Researcher: The target is a DUF1659 domain-containing protein from Aneurinibacillus, and its site combines a helical face with nearby strands and loops. The binder is an antibody Fv, numbered sequentially along each chain.

The target sequence is: MSIVTAPESAQLVLVLQDGVDVKGNPRIKRRKLGPIRAAASSQEVYDTASAIASLQSLSFLRAEQVVQTQIEQG

The starting heavy and light chains are: VH: EVKLVESGGGLVQPGGSRKLSCAASGFTFSYSFMAWVRQAPGKGPEWVAFIVLDGVMIYYADTVTGRFTISRENAKNTLYLEMSSLRSEDTAMYYCARRGRGSGVGRAYDYWGQGTSVTVSS VL: DVVMTQTPLSLPVSLGDQASISCRSSQSVDESDDDSHLHWYLQKPGQSPKLLIYKISNRASGVPDRFSGSGSGTDFTLKISRVEAEDLGVYFCSQSDIVLTTFGGGTKLEIK

How do they meet?

Modeller: Every structure and outcome here is computed by prediction, and none is measured. The heavy loops cover the target helix around T48, A51, I52 and L55 and reach target L33 on a strand. The light loops meet target R31 and the loop from Q56 to L58.

Researcher: What happens with heavy D54W, in CDR-H2?

Modeller: Predicted binding is about the same, so the starting design stays. The aspartate sits close to target E44, another negative charge, whereas tryptophan rests against target D47. Removing a possible repulsion sounds useful, but this exchange brings no clear benefit.

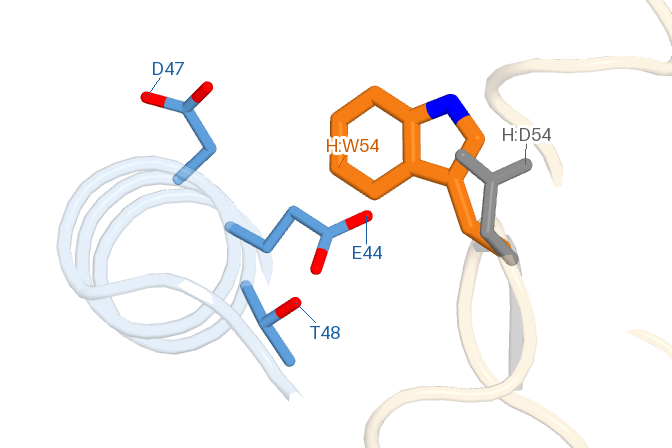
Heavy D54W is shown with the old side chain in gray, the new one in orange, and target E44, D47 and T48 in blue. Here and below, any dashes link polar atoms that lie close in one sampled model; some don't hold up in repeat predictions, and the text doesn't count them.

Researcher: And heavy V56D/M57S, in the same loop?

Modeller: That candidate falls far behind in the prediction. Heavy V56 makes a backbone hydrogen bond with target R37 and contacts A40, E44 and T48, while heavy M57 lies against target L12, L33, G34 and T48. Afterwards the antibody cannot be placed reliably. Losing hydrophobic surface and bringing an acid near target E44 are both plausible causes.

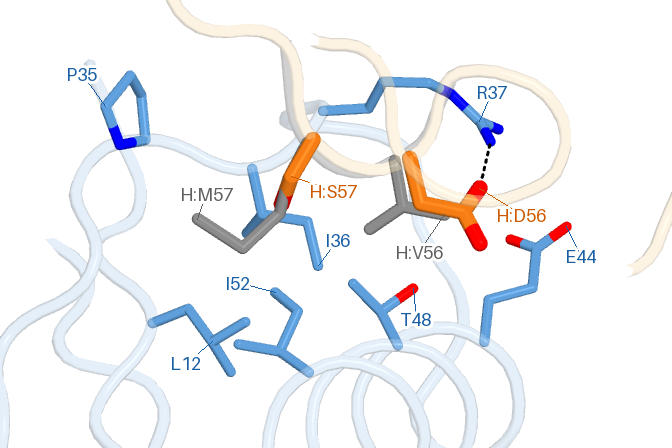
Heavy V56D/M57S is shown with target L12, I36, R37, E44 and T48.

Researcher: What does heavy G102R do in CDR-H3?

Modeller: It leaves predicted binding essentially unchanged and is not kept. Arginine preserves the glycine's backbone-to-backbone hydrogen bond with target S54 and adds packing against L55 and Q56. Meanwhile heavy F33 loses touch with target I52, so gains and losses may cancel.

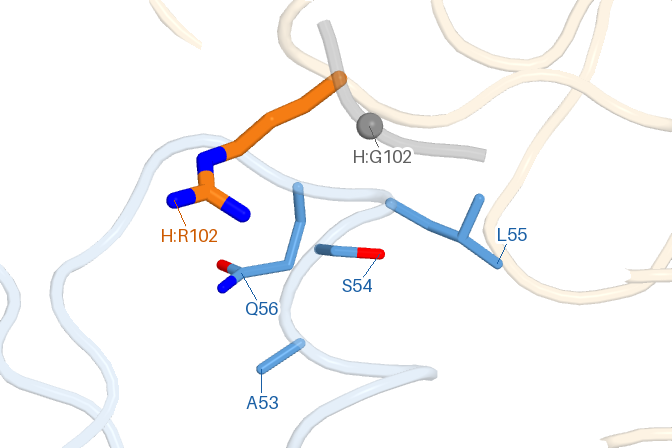
Heavy G102R appears beside target S54, L55 and Q56.

Researcher: How about heavy Y59T, in CDR-H2?

Modeller: This substitution is predicted to boost binding, giving the best design so far. Tyrosine lies against target L33 and hydrogen-bonds to its backbone, while threonine has no lasting target contact. Light I98 now reaches target L33, although heavy M57 loses target L12 and T48. Perhaps removing the ring lets the light chain settle closer, but the contacts alone do not explain the gain.

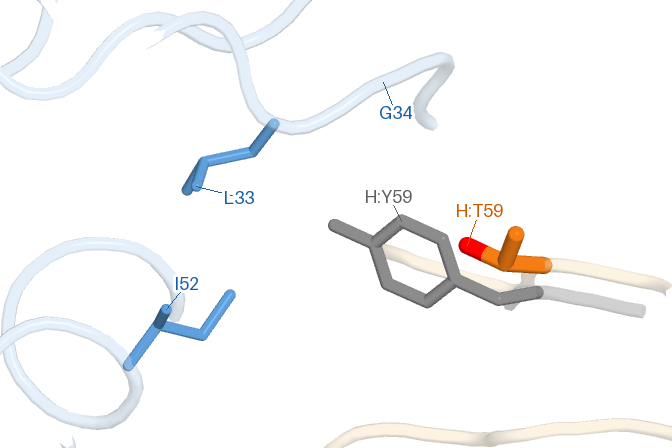
Heavy Y59T is shown near target L33, G34 and I52.

Researcher: With that threonine in place, what about light D33E/I98T?

Modeller: The pair is predicted to diminish binding sharply. In CDR-L1, light D33 forms backbone-mediated hydrogen bonds with target S57. In CDR-L3, light I98 contacts target R31, L33 and Q56. No dependable arrangement emerges for the candidate. A longer acid could disturb the loop contacts, and threonine offers less hydrophobic surface, but their effects cannot be separated.

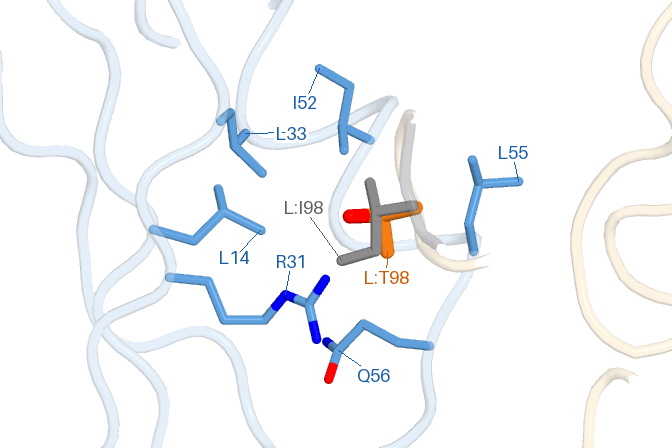
Light I98T is shown among target R31, L33, I52, L55 and Q56.

Researcher: How does heavy F33Y/light S32N fare?

Modeller: It comes out far behind in the prediction. Heavy F33, in CDR-H1, covers the nonpolar target residues A51, I52 and L55, and light S32 hydrogen-bonds to target R31. The new complex is too uncertain to read. Burying a tyrosine hydroxyl on that patch may be costly, though the asparagine could also be responsible.

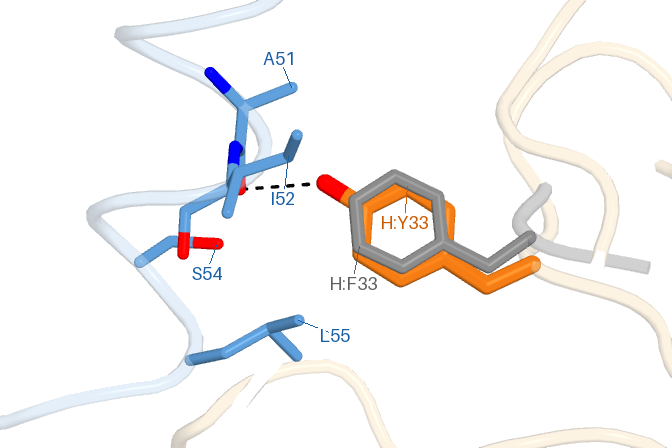
Heavy F33Y appears with target A51, I52 and L55.

Researcher: And heavy M57W/light S32Q?

Modeller: The prediction is roughly level, so neither is carried forward. Tryptophan keeps the methionine's contacts with target L33 and I36, reaches I52 and hydrogen-bonds to the L33 backbone. Glutamine gives up the serine's bond to target R31 and only grazes D18 and K29, while light D30 loses its salt bridge to target R31. One chain's gains may offset the other's losses.

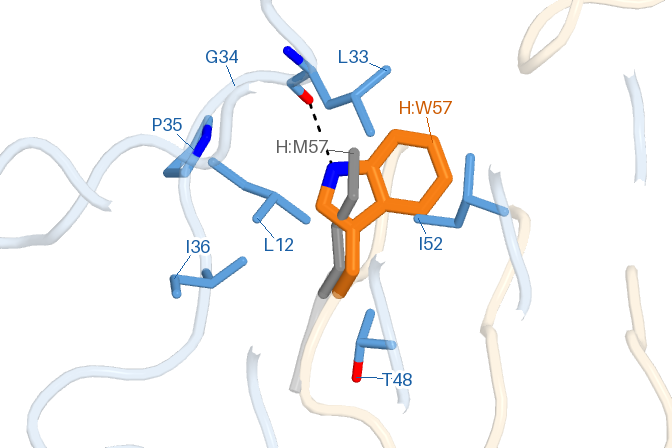
Heavy M57W is shown with target L33, I36 and I52.

Researcher: What comes of heavy F33Q/R107E?

Modeller: It is predicted to diminish binding greatly, leaving no trustworthy placement. Glutamine replaces the ring covering target A51, I52 and L55 with a polar group. Heavy R107, in CDR-H3, lies near the like-charged target R31, but it also rests on target L55 and hydrogen-bonds to its backbone. Any benefit from reversing the charge is apparently outweighed.

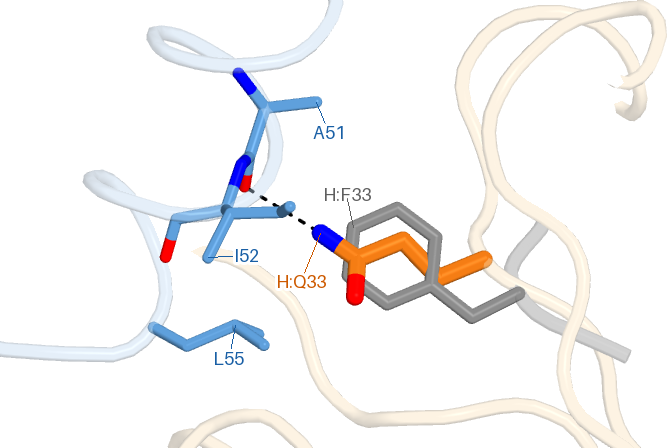
Heavy F33Q is drawn beside target A51, I52 and L55.

Researcher: What about heavy G102D/light I98L?

Modeller: This candidate comes out ahead in the prediction, and both substitutions join the best design so far. Leucine keeps the isoleucine's contacts with target R31, L33 and Q56 and adds I52 and L55, bridging strand and helix. Aspartate only brushes target S54, where glycine makes a backbone hydrogen bond. The leucine's wider hydrophobic contact is the likelier explanation, although it is not tested alone.

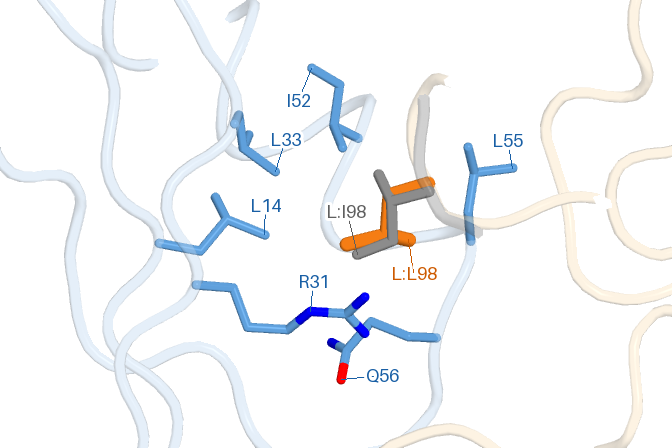
Light I98L appears among target R31, L33, I52, L55 and Q56.

Researcher: From there, what does heavy V52L/light S32Q do?

Modeller: It is predicted to diminish binding. Heavy V52, in CDR-H2, touches target T48 and I52, but the longer leucine retains only I52. Glutamine again loses the hydrogen bond to target R31 and merely skims K29. Light D34 gains contacts with target Q56 and S57, seemingly too little to compensate.

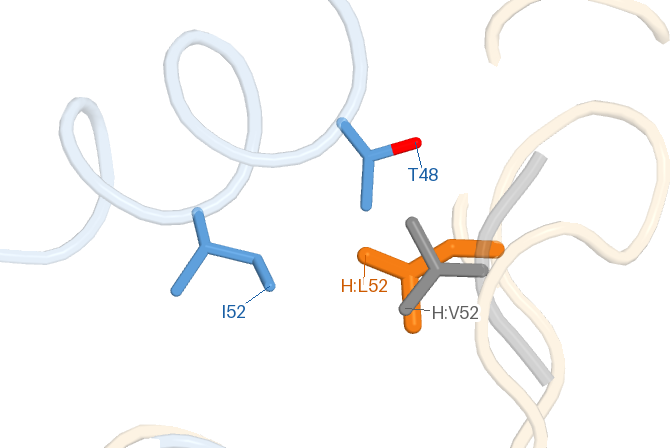
Heavy V52L is shown with target T48 and I52.

Researcher: And heavy V52T/light L98V?

Modeller: That pair comes out behind in the prediction. Threonine keeps target T48 but loses I52. The shorter valine at light 98 holds target R31 and I52 while giving up L33, L55 and Q56. Both substitutions thin the hydrophobic packing, which probably outweighs a new hydrogen bond between heavy D54 and target R37.

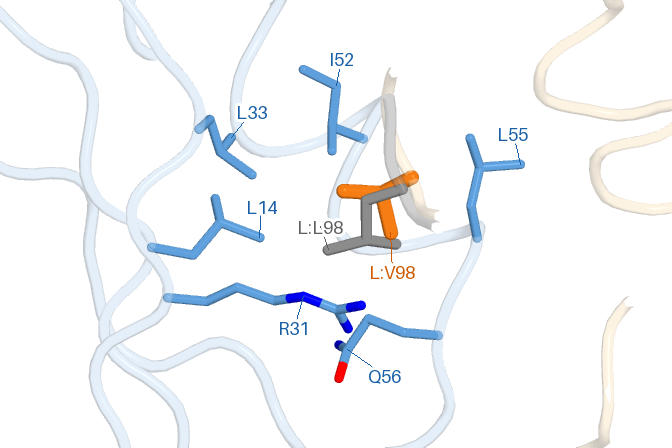
Light L98V is drawn with target R31, L33, I52, L55 and Q56.

Researcher: How does heavy F33L/M57L compare?

Modeller: It is predicted to boost binding and becomes the best design so far. Heavy L33 keeps only target L55 from the ring's former patch, and heavy L57 contacts target L33 and I36 as methionine does. Elsewhere, heavy L53 gains target D47, heavy V56 gains target A40, and heavy R99 gains target L55. The leucines may let neighbouring residues seat better while keeping the interface nonpolar, but neither can take the credit alone.

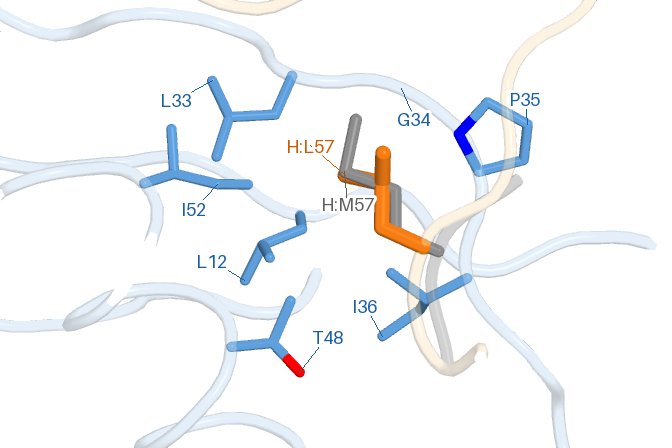
Heavy M57L is shown near target L33, G34 and I36.

Researcher: With those leucines kept, what about heavy D54W/R99K?

Modeller: The candidate falls behind in the prediction. Tryptophan replaces the like-charge pairing with target E44 by packing against E44 and D47, and lysine touches target L55 as arginine does. However, heavy R101 loses its hydrogen bond to target S54, and heavy D102 loses the packing it now has on target L55 and Q56. That suggests a less well seated CDR-H3.

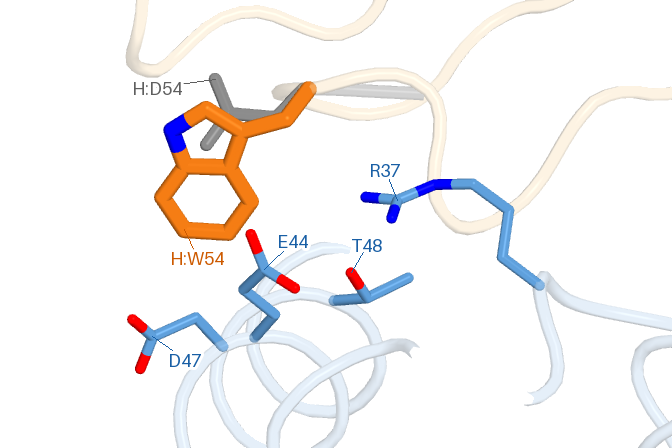
Heavy D54W appears with target R37, E44, D47 and T48.

Researcher: And heavy D54W/R101Q?

Modeller: Together they are predicted to diminish binding. Tryptophan lies against target E44, while glutamine trades the arginine's hydrogen bond to target S54 for faint contact with A51, S54 and L55. Next door, heavy D102 loses its backbone bond with target S54 and its packing on L55 and Q56.

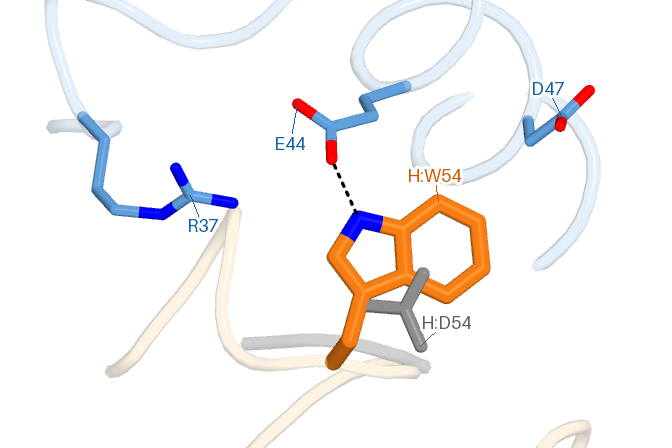
Heavy D54W is drawn beside target R37, E44 and D47.

Researcher: What does heavy R101Q do alone?

Modeller: It also comes out behind in the prediction. The hydrogen bond to target S54 disappears, and heavy D102 loses the same contacts, so the tryptophan is not needed for that setback. Heavy 101 appears to help hold its neighbour against the end of the target helix.

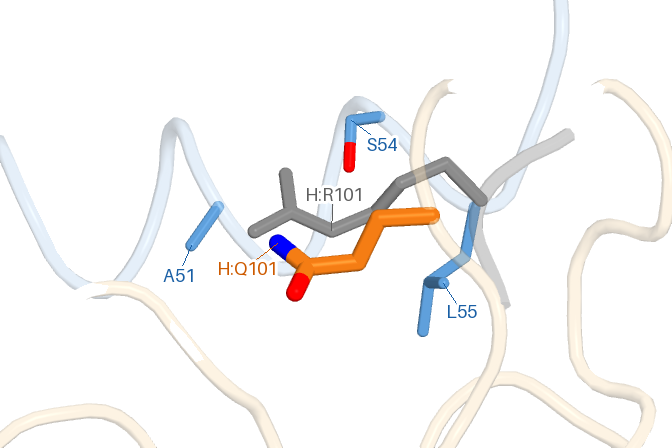
Heavy R101Q is shown with target A51, S54 and L55.

Researcher: How about heavy R101N/light T101S?

Modeller: Predicted binding holds about steady, and the best design so far stays. Asparagine packs against target S54 in place of the arginine's hydrogen bond, and heavy D102 keeps its contacts. Light 101, in CDR-L3, has no persistent target contact with either side chain. Staying against target S54 may therefore matter more than a positive charge at heavy 101.

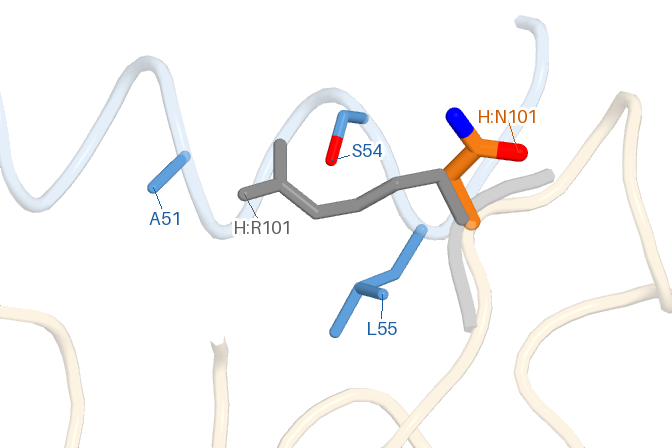
Heavy R101N appears beside target A51, S54 and L55.

Researcher: What happens with light H37Q, in CDR-L1?

Modeller: This substitution is predicted to diminish binding. Histidine only grazes target L55, and glutamine makes no stable contact. Yet heavy L33 and heavy R99 both lose target L55, and heavy R101 loses its bond to target S54. The histidine may support the heavy loops, giving it more importance than its direct contact suggests.

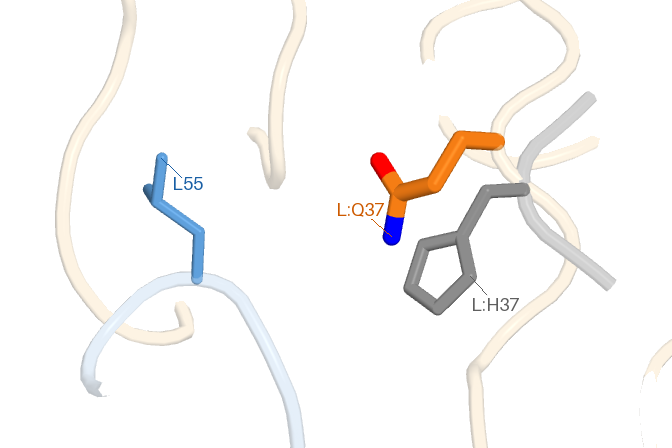
Light H37Q is shown with target L55.

Researcher: Which design is best overall?

Modeller: The one carrying heavy F33L/M57L/Y59T/G102D and light I98L. It comes out far ahead of the start in the prediction, with moderate confidence in its modelled interface.

Its sequences are: VH: EVKLVESGGGLVQPGGSRKLSCAASGFTFSYSLMAWVRQAPGKGPEWVAFIVLDGVLITYADTVTGRFTISRENAKNTLYLEMSSLRSEDTAMYYCARRGRDSGVGRAYDYWGQGTSVTVSS VL: DVVMTQTPLSLPVSLGDQASISCRSSQSVDESDDDSHLHWYLQKPGQSPKLLIYKISNRASGVPDRFSGSGSGTDFTLKISRVEAEDLGVYFCSQSDLVLTTFGGGTKLEIK

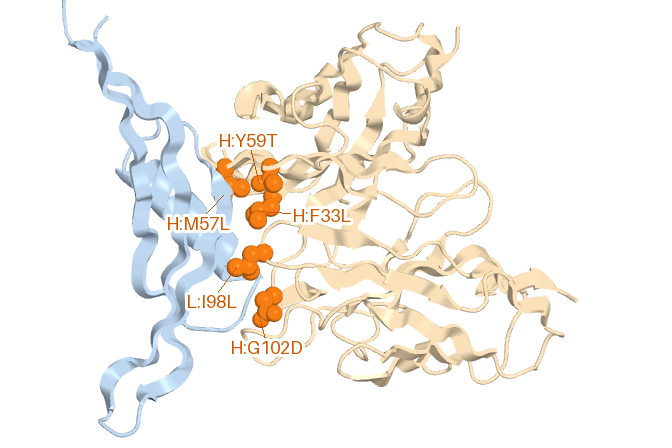
The whole final complex shows the target in pale blue and the binder in pale orange, with side chains that differ from the start as orange spheres.

Researcher: What does this target want from a binder?

Modeller: The predictions favor aliphatic side chains over the target's hydrophobic patch. Leucine at light 98 spans target L33, I52 and L55, leucine at heavy 33 meets target L55, and leucine at heavy 57 covers target L33 and I36. Valines at heavy 52 and 56 fit around target T48, and threonine is preferred to tyrosine at heavy 59.

Around that patch, they favor polar anchors: light D30 and S32 on target R31, light D33 on target S57, the heavy V56 backbone on target R37, and heavy R101 and D102 on target S54. Heavy R99 and R107 flank target L55, with light H37 as a likely support.

They disfavor glutamine at heavy 101 or light 37. Polar replacements at heavy 33, 52, 56 and 57 or light 98 also look risky, though that evidence comes from paired substitutions. Extra bulk or the removal of a like-charge pairing is not enough by itself to improve predicted binding.